Biochemist: What is the starting design, and how does it sit on its target?

The target is a C-type lectin domain-containing protein from Terrapene carolina triunguis, possibly one domain of it: MCSTLCTVGSPNEVSPITQCMQNLLLYFVVLAFDGTITTFGKKMFATNGQEVDFETTLEACKQAGGSIASPRNKGENDAVFSIVRLFNSYTYLGIKGGGIPGKFSFLDGTAINYTNWHAGEPSDIGKENCMEMCTDGAWNGTSCNQYRLTICEF

The starting minibinder has 91 residues: GPAERRRLRRHLETIFRNPRRYPRFVAFLLEQDLSERVARALIRRLRRSDDPAVRRRARKGRGKDDLRAILEDLLENPVDDDDAFERLVAQ

Predicted structure:
């Protein structure tokens, strides 16, 4: 991981040294906490322990070779929730409003069949374009500029 | 793979044994938005440093604000002229 990024890293905007430091932090989190990597089916979910806004989450997951956590069924939701509970931190999900009130989709454009909303959610659309999982595992609408735990899927 | 994970573990252990020798990594950590749980884990690791000044500074730390203060102190009091990070990770 560090060797690959330091010598044959991604051709992106971060330096090889910065990528190596990011990988060391990620691995520290893996060593410090059981359950920082969880799986369900063919998906793996992992966190680097950082709390950042939605756009930064998207970029961090892309740089790691994955995408933002996007649970599509109860099992995947429970896998993400186990990380959220361990860190006691909300996380952004790969779900965004499409500009039409009450209409949400995954970032890849596919329809959402499974949901786990808190009662009364999703709330008013004009102020809440992003979705988060709360520390009880249920979903809220929220603004995209909050700082939330980065959880990626692979 | 497992060989890469073992190498990353060795790098981490070396850095945290004497973190004042790695100011670029300390500065990197200071710039991260770490959760309270990760911050607490980092402080716990710093309490086991070989460097008595680091251990003393980390002894009472609990969370994110304390970690920031610890990391800032490490940057202000380096033990070496040269940052050893690049040499370490080239191994």
């Amino acid at each position: 991981m560090c060797s690959t990024l330091c010598t044959v890293g991604s051709p992106n905007e971060v330096s090889p040294i910065t990528q190596c430091m990011q990988n060391l932090l990620l691995y520290f989190v893996v060593l410090a906490f059981d359950g920082t990597i969880t799986t369900f089916g063919k998906k793996m979910f992992a966190t680097n322990g950082q709390e950042v806004d939605f756009e930064t989450t998207l970029e961090a997951c892309k740089q790691a070779g994955g995408s933002i956590a996007s649970p599509r069924n109860k099992g995947e939701n429970d896998a993400v929730f186990s990380i959220v509970r361990l860190f006691n931190s909300y996380t952004y999900l790969g779900i965004k409003g499409g500009g039409i009130p009450g209409k949400f989709s995954f970032l890849d454009g596919t329809a959402i069949n499974y949901t786990n909303w808190h009662a009364g959610e999703p709330s008013d659309i004009g102020k809440e374009n992003c979705m988060e999982m709360c520390t009880d595992g249920a979903w809220n609408g929220t603004s995209c500029n909050q700082y939330r735990l980065t959880i990626c899927e692979f | 793979g497992p060989a890469e994970r073992r190498r990353l573990r060795r790098h981490l252990e070396t850095i945290f044994r004497n973190p004042r020798r790695y100011p670029r990594f300390v500065a990197f950590l200071l710039e991260q938005d770490l959760s309270e749980r990760v911050a607490r884990a980092l402080i716990r690791r710093l309490r086991r440093s070989d460097d008595p000044a680091v251990r003393r500074r980390a002894r009472k730390g609990r969370g994110k604000d304390d970690l920031r203060a610890i990391l800032e102190d490490l940057l202000e009091n380096p033990v070496d002229d040269d940052d050893a990070f690049e040499r370490l990770v080239a191994q």

Structural biologist: It has no reliably predicted position on the target. Every structure here, and every gain, loss or lack of change, is a computed estimate rather than a measurement.

Biochemist: What does tryptophan in place of the binder's Glu86 do?

Structural biologist: It is predicted to be deleterious. An acid in helix 6 becomes a large aromatic, but neither version docks convincingly, so contacts cannot explain the decline. The starting design remains the incumbent, our best so far.

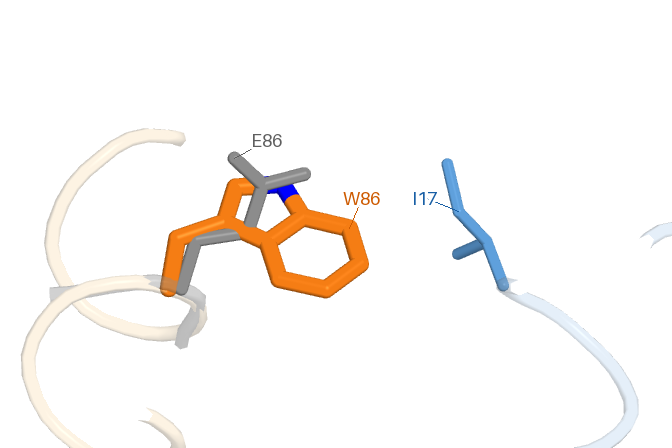
Tryptophan in place of Glu86 near target Ile17, with the old binder laid onto the new pose, the old side chain gray, the new one orange and target residues blue. The close-ups each come from a single predicted structure, whose polar contacts are dashed; only those that persist from model to model count as bonds in the text.

Biochemist: How about methionine in place of Arg5, lysine in place of Phe85 and leucine in place of Val89, together?

Structural biologist: The modelled interface deteriorates, and all three are dropped. Helix 1 loses a charge and helix 6 gains one, but placement stays uncertain and no single mutation can be blamed.

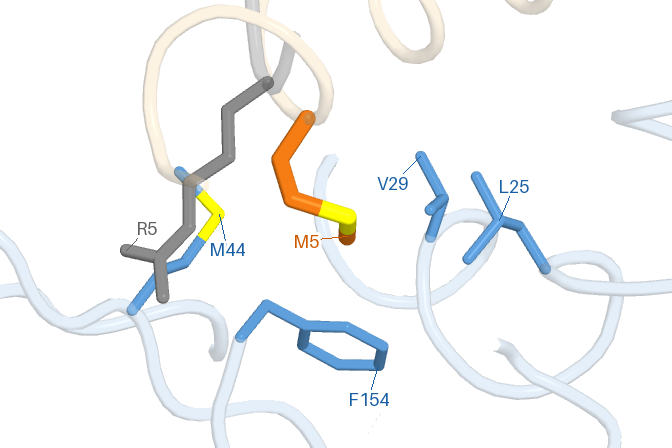
Methionine in place of Arg5 with target Leu25, Val29, Met44 and Phe154, the old binder laid onto the new pose.

Biochemist: And methionine in place of Phe25?

Structural biologist: This mutant is predicted to be damaging, so phenylalanine stays. A rigid ring in helix 2 becomes a flexible chain, with no dependable contacts to compare.

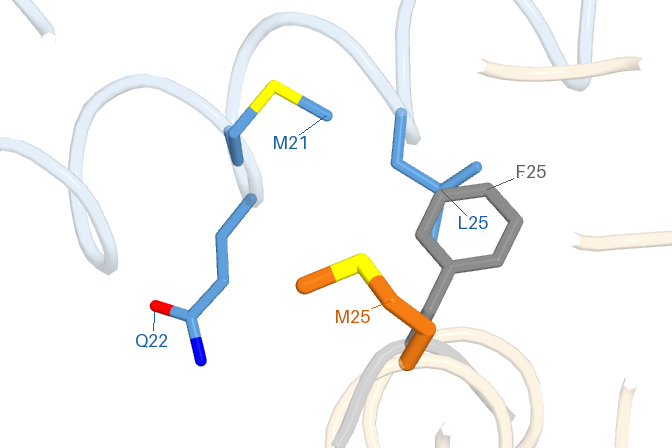
Methionine in place of Phe25 with target Met21, Gln22 and Leu25, the old binder laid onto the new pose.

Biochemist: What comes of glutamine in place of Arg7?

Structural biologist: The prediction is neutral. Removing this charge from helix 1 leaves the docking unresolved, and the incumbent stands.

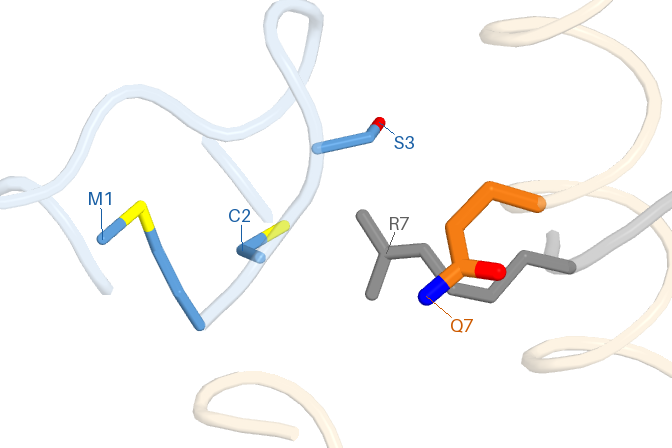
Glutamine in place of Arg7, with target Met1, Cys2 and Ser3.

Biochemist: What about isoleucine in place of Phe85?

Structural biologist: The modelled interface improves, and this becomes the incumbent. The binder now takes a defined position, with Ile85 in helix 6 resting against the target's helical Ile17 and Met21. A compact, branched side chain may fit that nonpolar patch better than a ring.

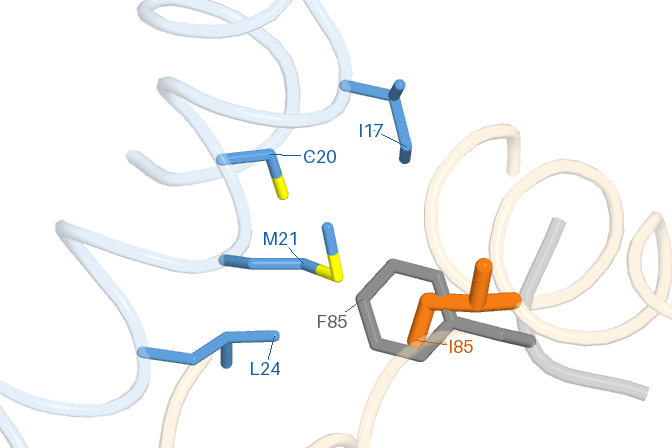
Isoleucine in place of Phe85, with target Ile17, Cys20, Met21 and Leu24.

Biochemist: On that background, what does serine in place of Leu8 do?

Structural biologist: It is predicted to be tolerated, without any gain, so leucine stays. From helix 1, leucine touches target Leu24 and Tyr27, while the small, polar serine reaches only Tyr27. Leucine's contact with Leu24 apparently adds little.

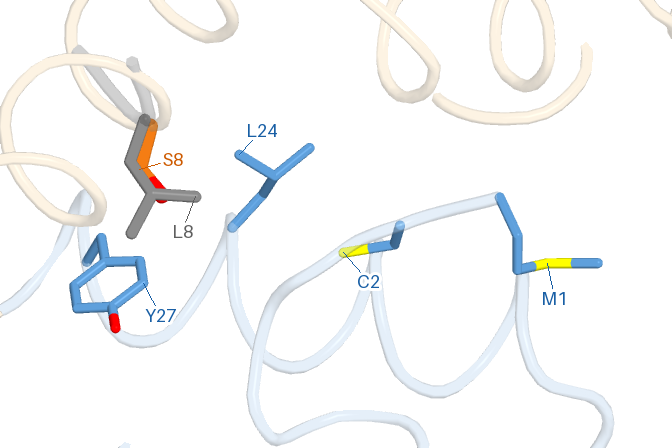
Serine in place of Leu8, with target Met1, Cys2, Leu24 and Tyr27.

Biochemist: And asparagine in place of Asp33?

Structural biologist: That is predicted to be beneficial, and it joins Ile85 in the incumbent. The aspartate, in a binder loop, makes a backbone-to-backbone hydrogen bond with target Glu51. Asparagine keeps it, adds a side-chain hydrogen bond to Glu51's backbone and lies against that residue. The likely reason is that an amide can donate a hydrogen bond where a carboxylate cannot, while removing a negative charge beside an acid.

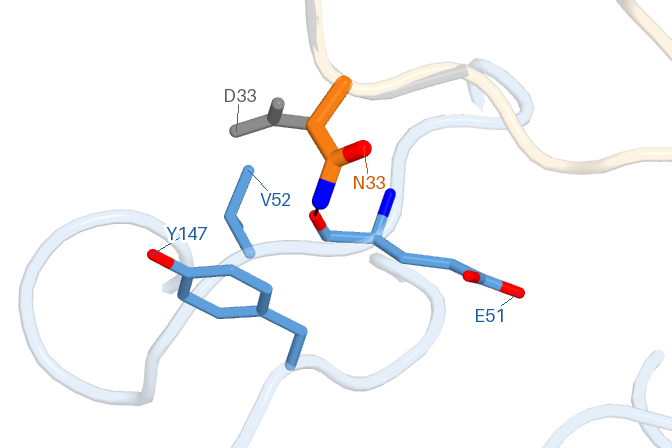
Asparagine in place of Asp33, with target Glu51, Val52 and Tyr147.

Biochemist: How does lysine in place of the binder's Phe28 fare?

Structural biologist: It is predicted to be severely damaging and is discarded. The ring extends from helix 2 across target Met21, Gln22 and Leu25; with lysine, the binder has no settled position. A charge probably suits this largely greasy surface poorly.

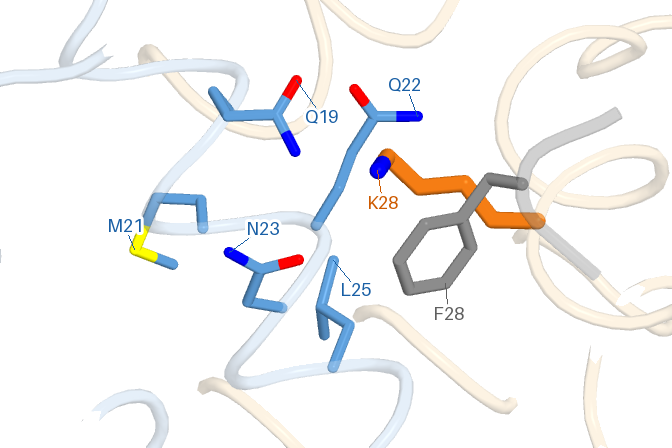
Lysine in place of binder Phe28, with target Gln19, Met21, Gln22, Asn23 and Leu25.

Biochemist: Suppose we have isoleucine in place of Phe16, phenylalanine in place of Arg24 and threonine in place of Gln32?

Structural biologist: The modelled interface deteriorates sharply, and none is kept. In the incumbent, Phe16 in helix 1 meets target Phe28, Arg24 in helix 2 lies along target Ile17 and Met21, and the loop residue Gln32 touches and hydrogen-bonds to target Gln50. The mutant cannot be placed reliably. Each mutation reshapes a contacting side chain, so any could be responsible.

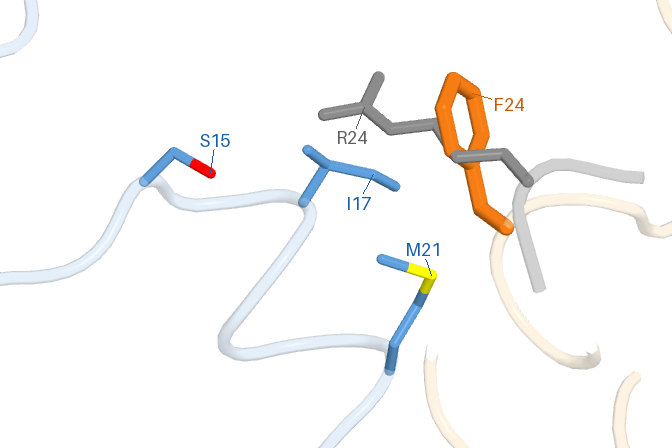
Phenylalanine in place of Arg24 with target Ser15, Ile17 and Met21, the mutant laid onto the earlier design's pose.

Biochemist: What happens with glycine in place of Phe25?

Structural biologist: The predicted effect is strongly deleterious, and the incumbent stands. Phe25 covers target Met21 and Leu24, and without it the docking becomes uncertain. Glycine offers no side chain for packing and may also loosen helix 2.

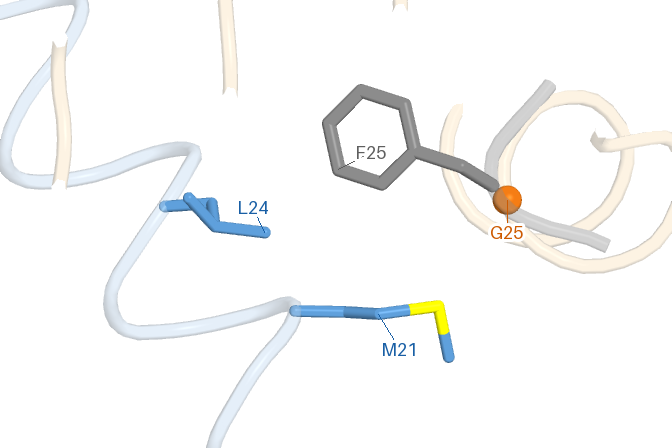
Glycine in place of Phe25 with target Met21 and Leu24, the mutant laid onto the earlier design's pose.

Biochemist: And valine in place of Ala41?

Structural biologist: Heavy damage is predicted, so alanine stays. Its methyl group, on helix 3, sits against target Phe28 and Phe33, whereas the valine mutant finds no convincing position. There may be too little room beside those rings for a branched side chain.

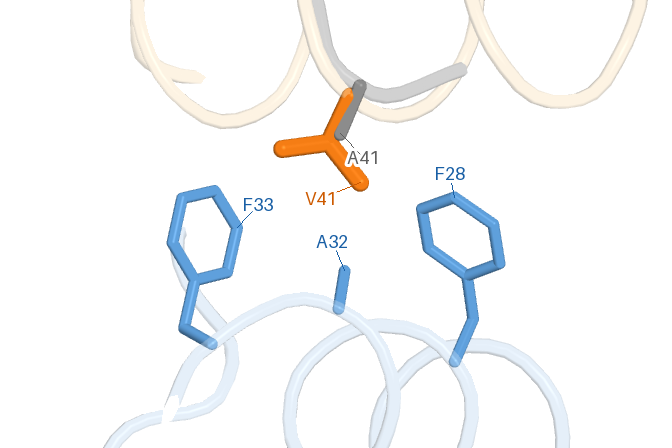
Valine in place of Ala41 with target Phe28, Ala32 and Phe33, the mutant laid onto the earlier design's pose.

Biochemist: What does methionine in place of Phe25 do in the present incumbent?

Structural biologist: It is predicted to be strongly deleterious and is not kept. The arrangement that sets the ring against target Met21 and Leu24 is no longer dependable. Since both methionine and glycine fare badly, the site seems to need the ring's bulk and shape, beyond mere hydrophobicity.

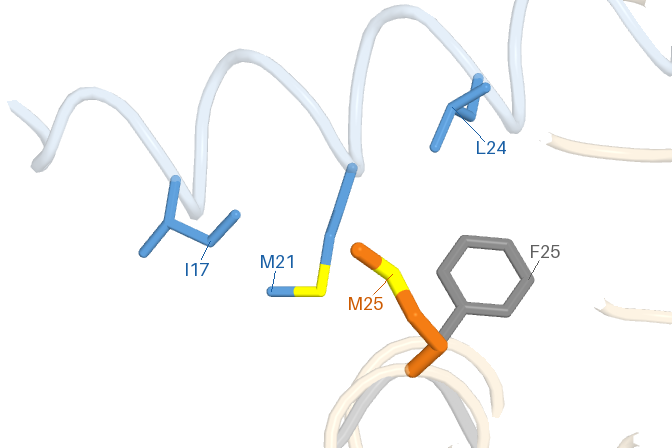
Methionine in place of Phe25 with target Ile17, Met21 and Leu24, the mutant laid onto the earlier design's pose.

Biochemist: How about alanine in place of Leu12?

Structural biologist: The modelled interface deteriorates greatly, so leucine is retained. From helix 1 it spans target Leu24, Tyr27 and Phe28; alanine loses Leu24, and the binder shifts. Binder Ile15 and Phe25 now reach target Phe28, and binder Leu42 reaches target Ala32. But the binder's loop loses Asn33's packing against target Glu51, Leu34's contact with target Leu25 and Ser35's backbone hydrogen bond with target Gly49. Leucine's bulk plausibly holds the whole interface in register.

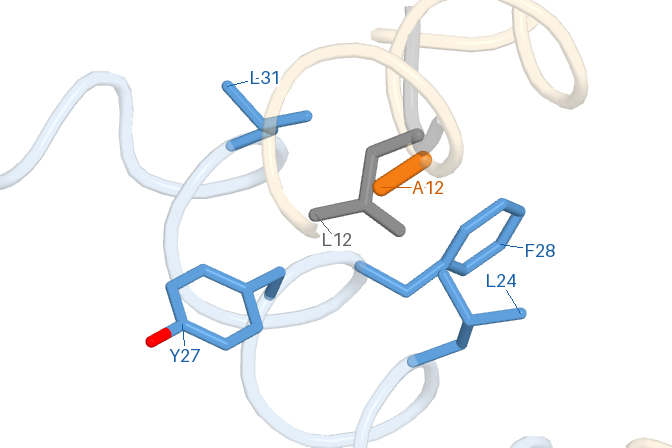
Alanine in place of Leu12 with target Leu24, Tyr27, Phe28 and Leu31, the old binder laid onto the new pose.

Biochemist: And phenylalanine in place of Leu8?

Structural biologist: This is predicted to be advantageous and enters the incumbent. The ring keeps leucine's contacts with target Leu24 and Tyr27 and adds Asn23, while binder Val38 gains target Phe87. Given that serine is neutral, position 8 looks like a site with spare room, where a larger side chain can cover more of the target helix.

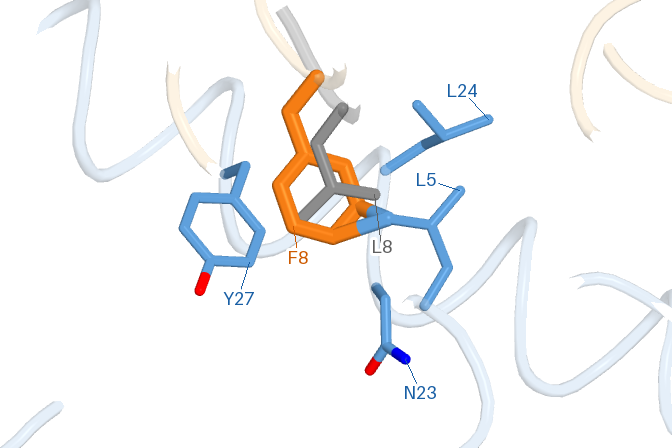
Phenylalanine in place of Leu8, with target Leu5, Asn23, Leu24 and Tyr27.

Biochemist: What about glutamine in place of Arg7, methionine in place of Leu42 and leucine in place of Arg57?

Structural biologist: Together they are predicted to be beneficial, and all are kept. Gln7 gives up arginine's hydrogen bond to target Thr4 and has no lasting contact. Met42, in helix 3, touches target Phe28 as leucine does, and position 57, in helix 4, makes no persistent contact either way. Elsewhere, binder Ile15 gains target Leu24, and binder Val38 gains target Phe28 and Phe33. Closer nonpolar packing may explain the gain, but no one mutation can be credited.

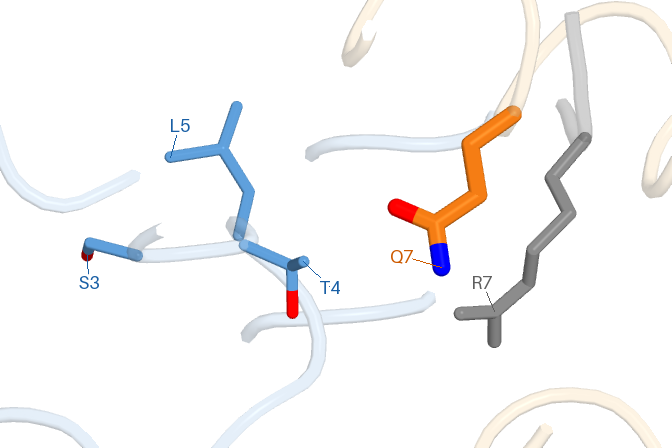
Glutamine in place of Arg7, with target Ser3, Thr4 and Leu5.

Biochemist: Which design is best overall?

Structural biologist: That mutant, which carries Gln7, Phe8, Asn33, Met42, Leu57 and Ile85. It is predicted to be far better than the start, with a well-defined interface.

Its sequence is: GPAERRQFRRHLETIFRNPRRYPRFVAFLLEQNLSERVARAMIRRLRRSDDPAVRRLARKGRGKDDLRAILEDLLENPVDDDDAIERLVAQ

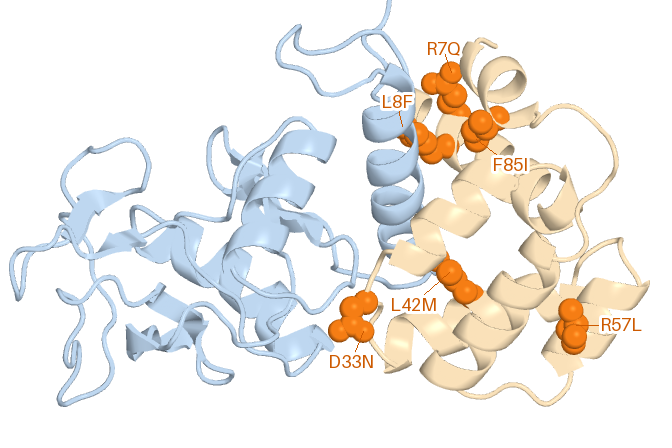
The whole final complex, with the target pale blue, the binder pale orange and side chains that differ from the start as orange spheres.

Biochemist: So what does this target want from a binder?

Structural biologist: The predictions favor nonpolar cover along the target's helical stretch from Ile17 to Leu31 and over nearby Phe33. On the binder, that means aromatic rings at 8, 25 and 28, leucine at 12, a compact aliphatic side chain at 85 and a small alanine at 41. Binder Phe16, Val38 and Met42 also gather around target Phe28, though their individual worth is untested. At the polar edge, the models favor a neutral amide at binder position 33, with Asn33 and Ser35 hydrogen-bonding to the backbone of target Glu51 and Gly49 respectively. They disfavor an acid at binder position 33, lysine at 28, shrinking 12, losing the ring at 25 and crowding 41.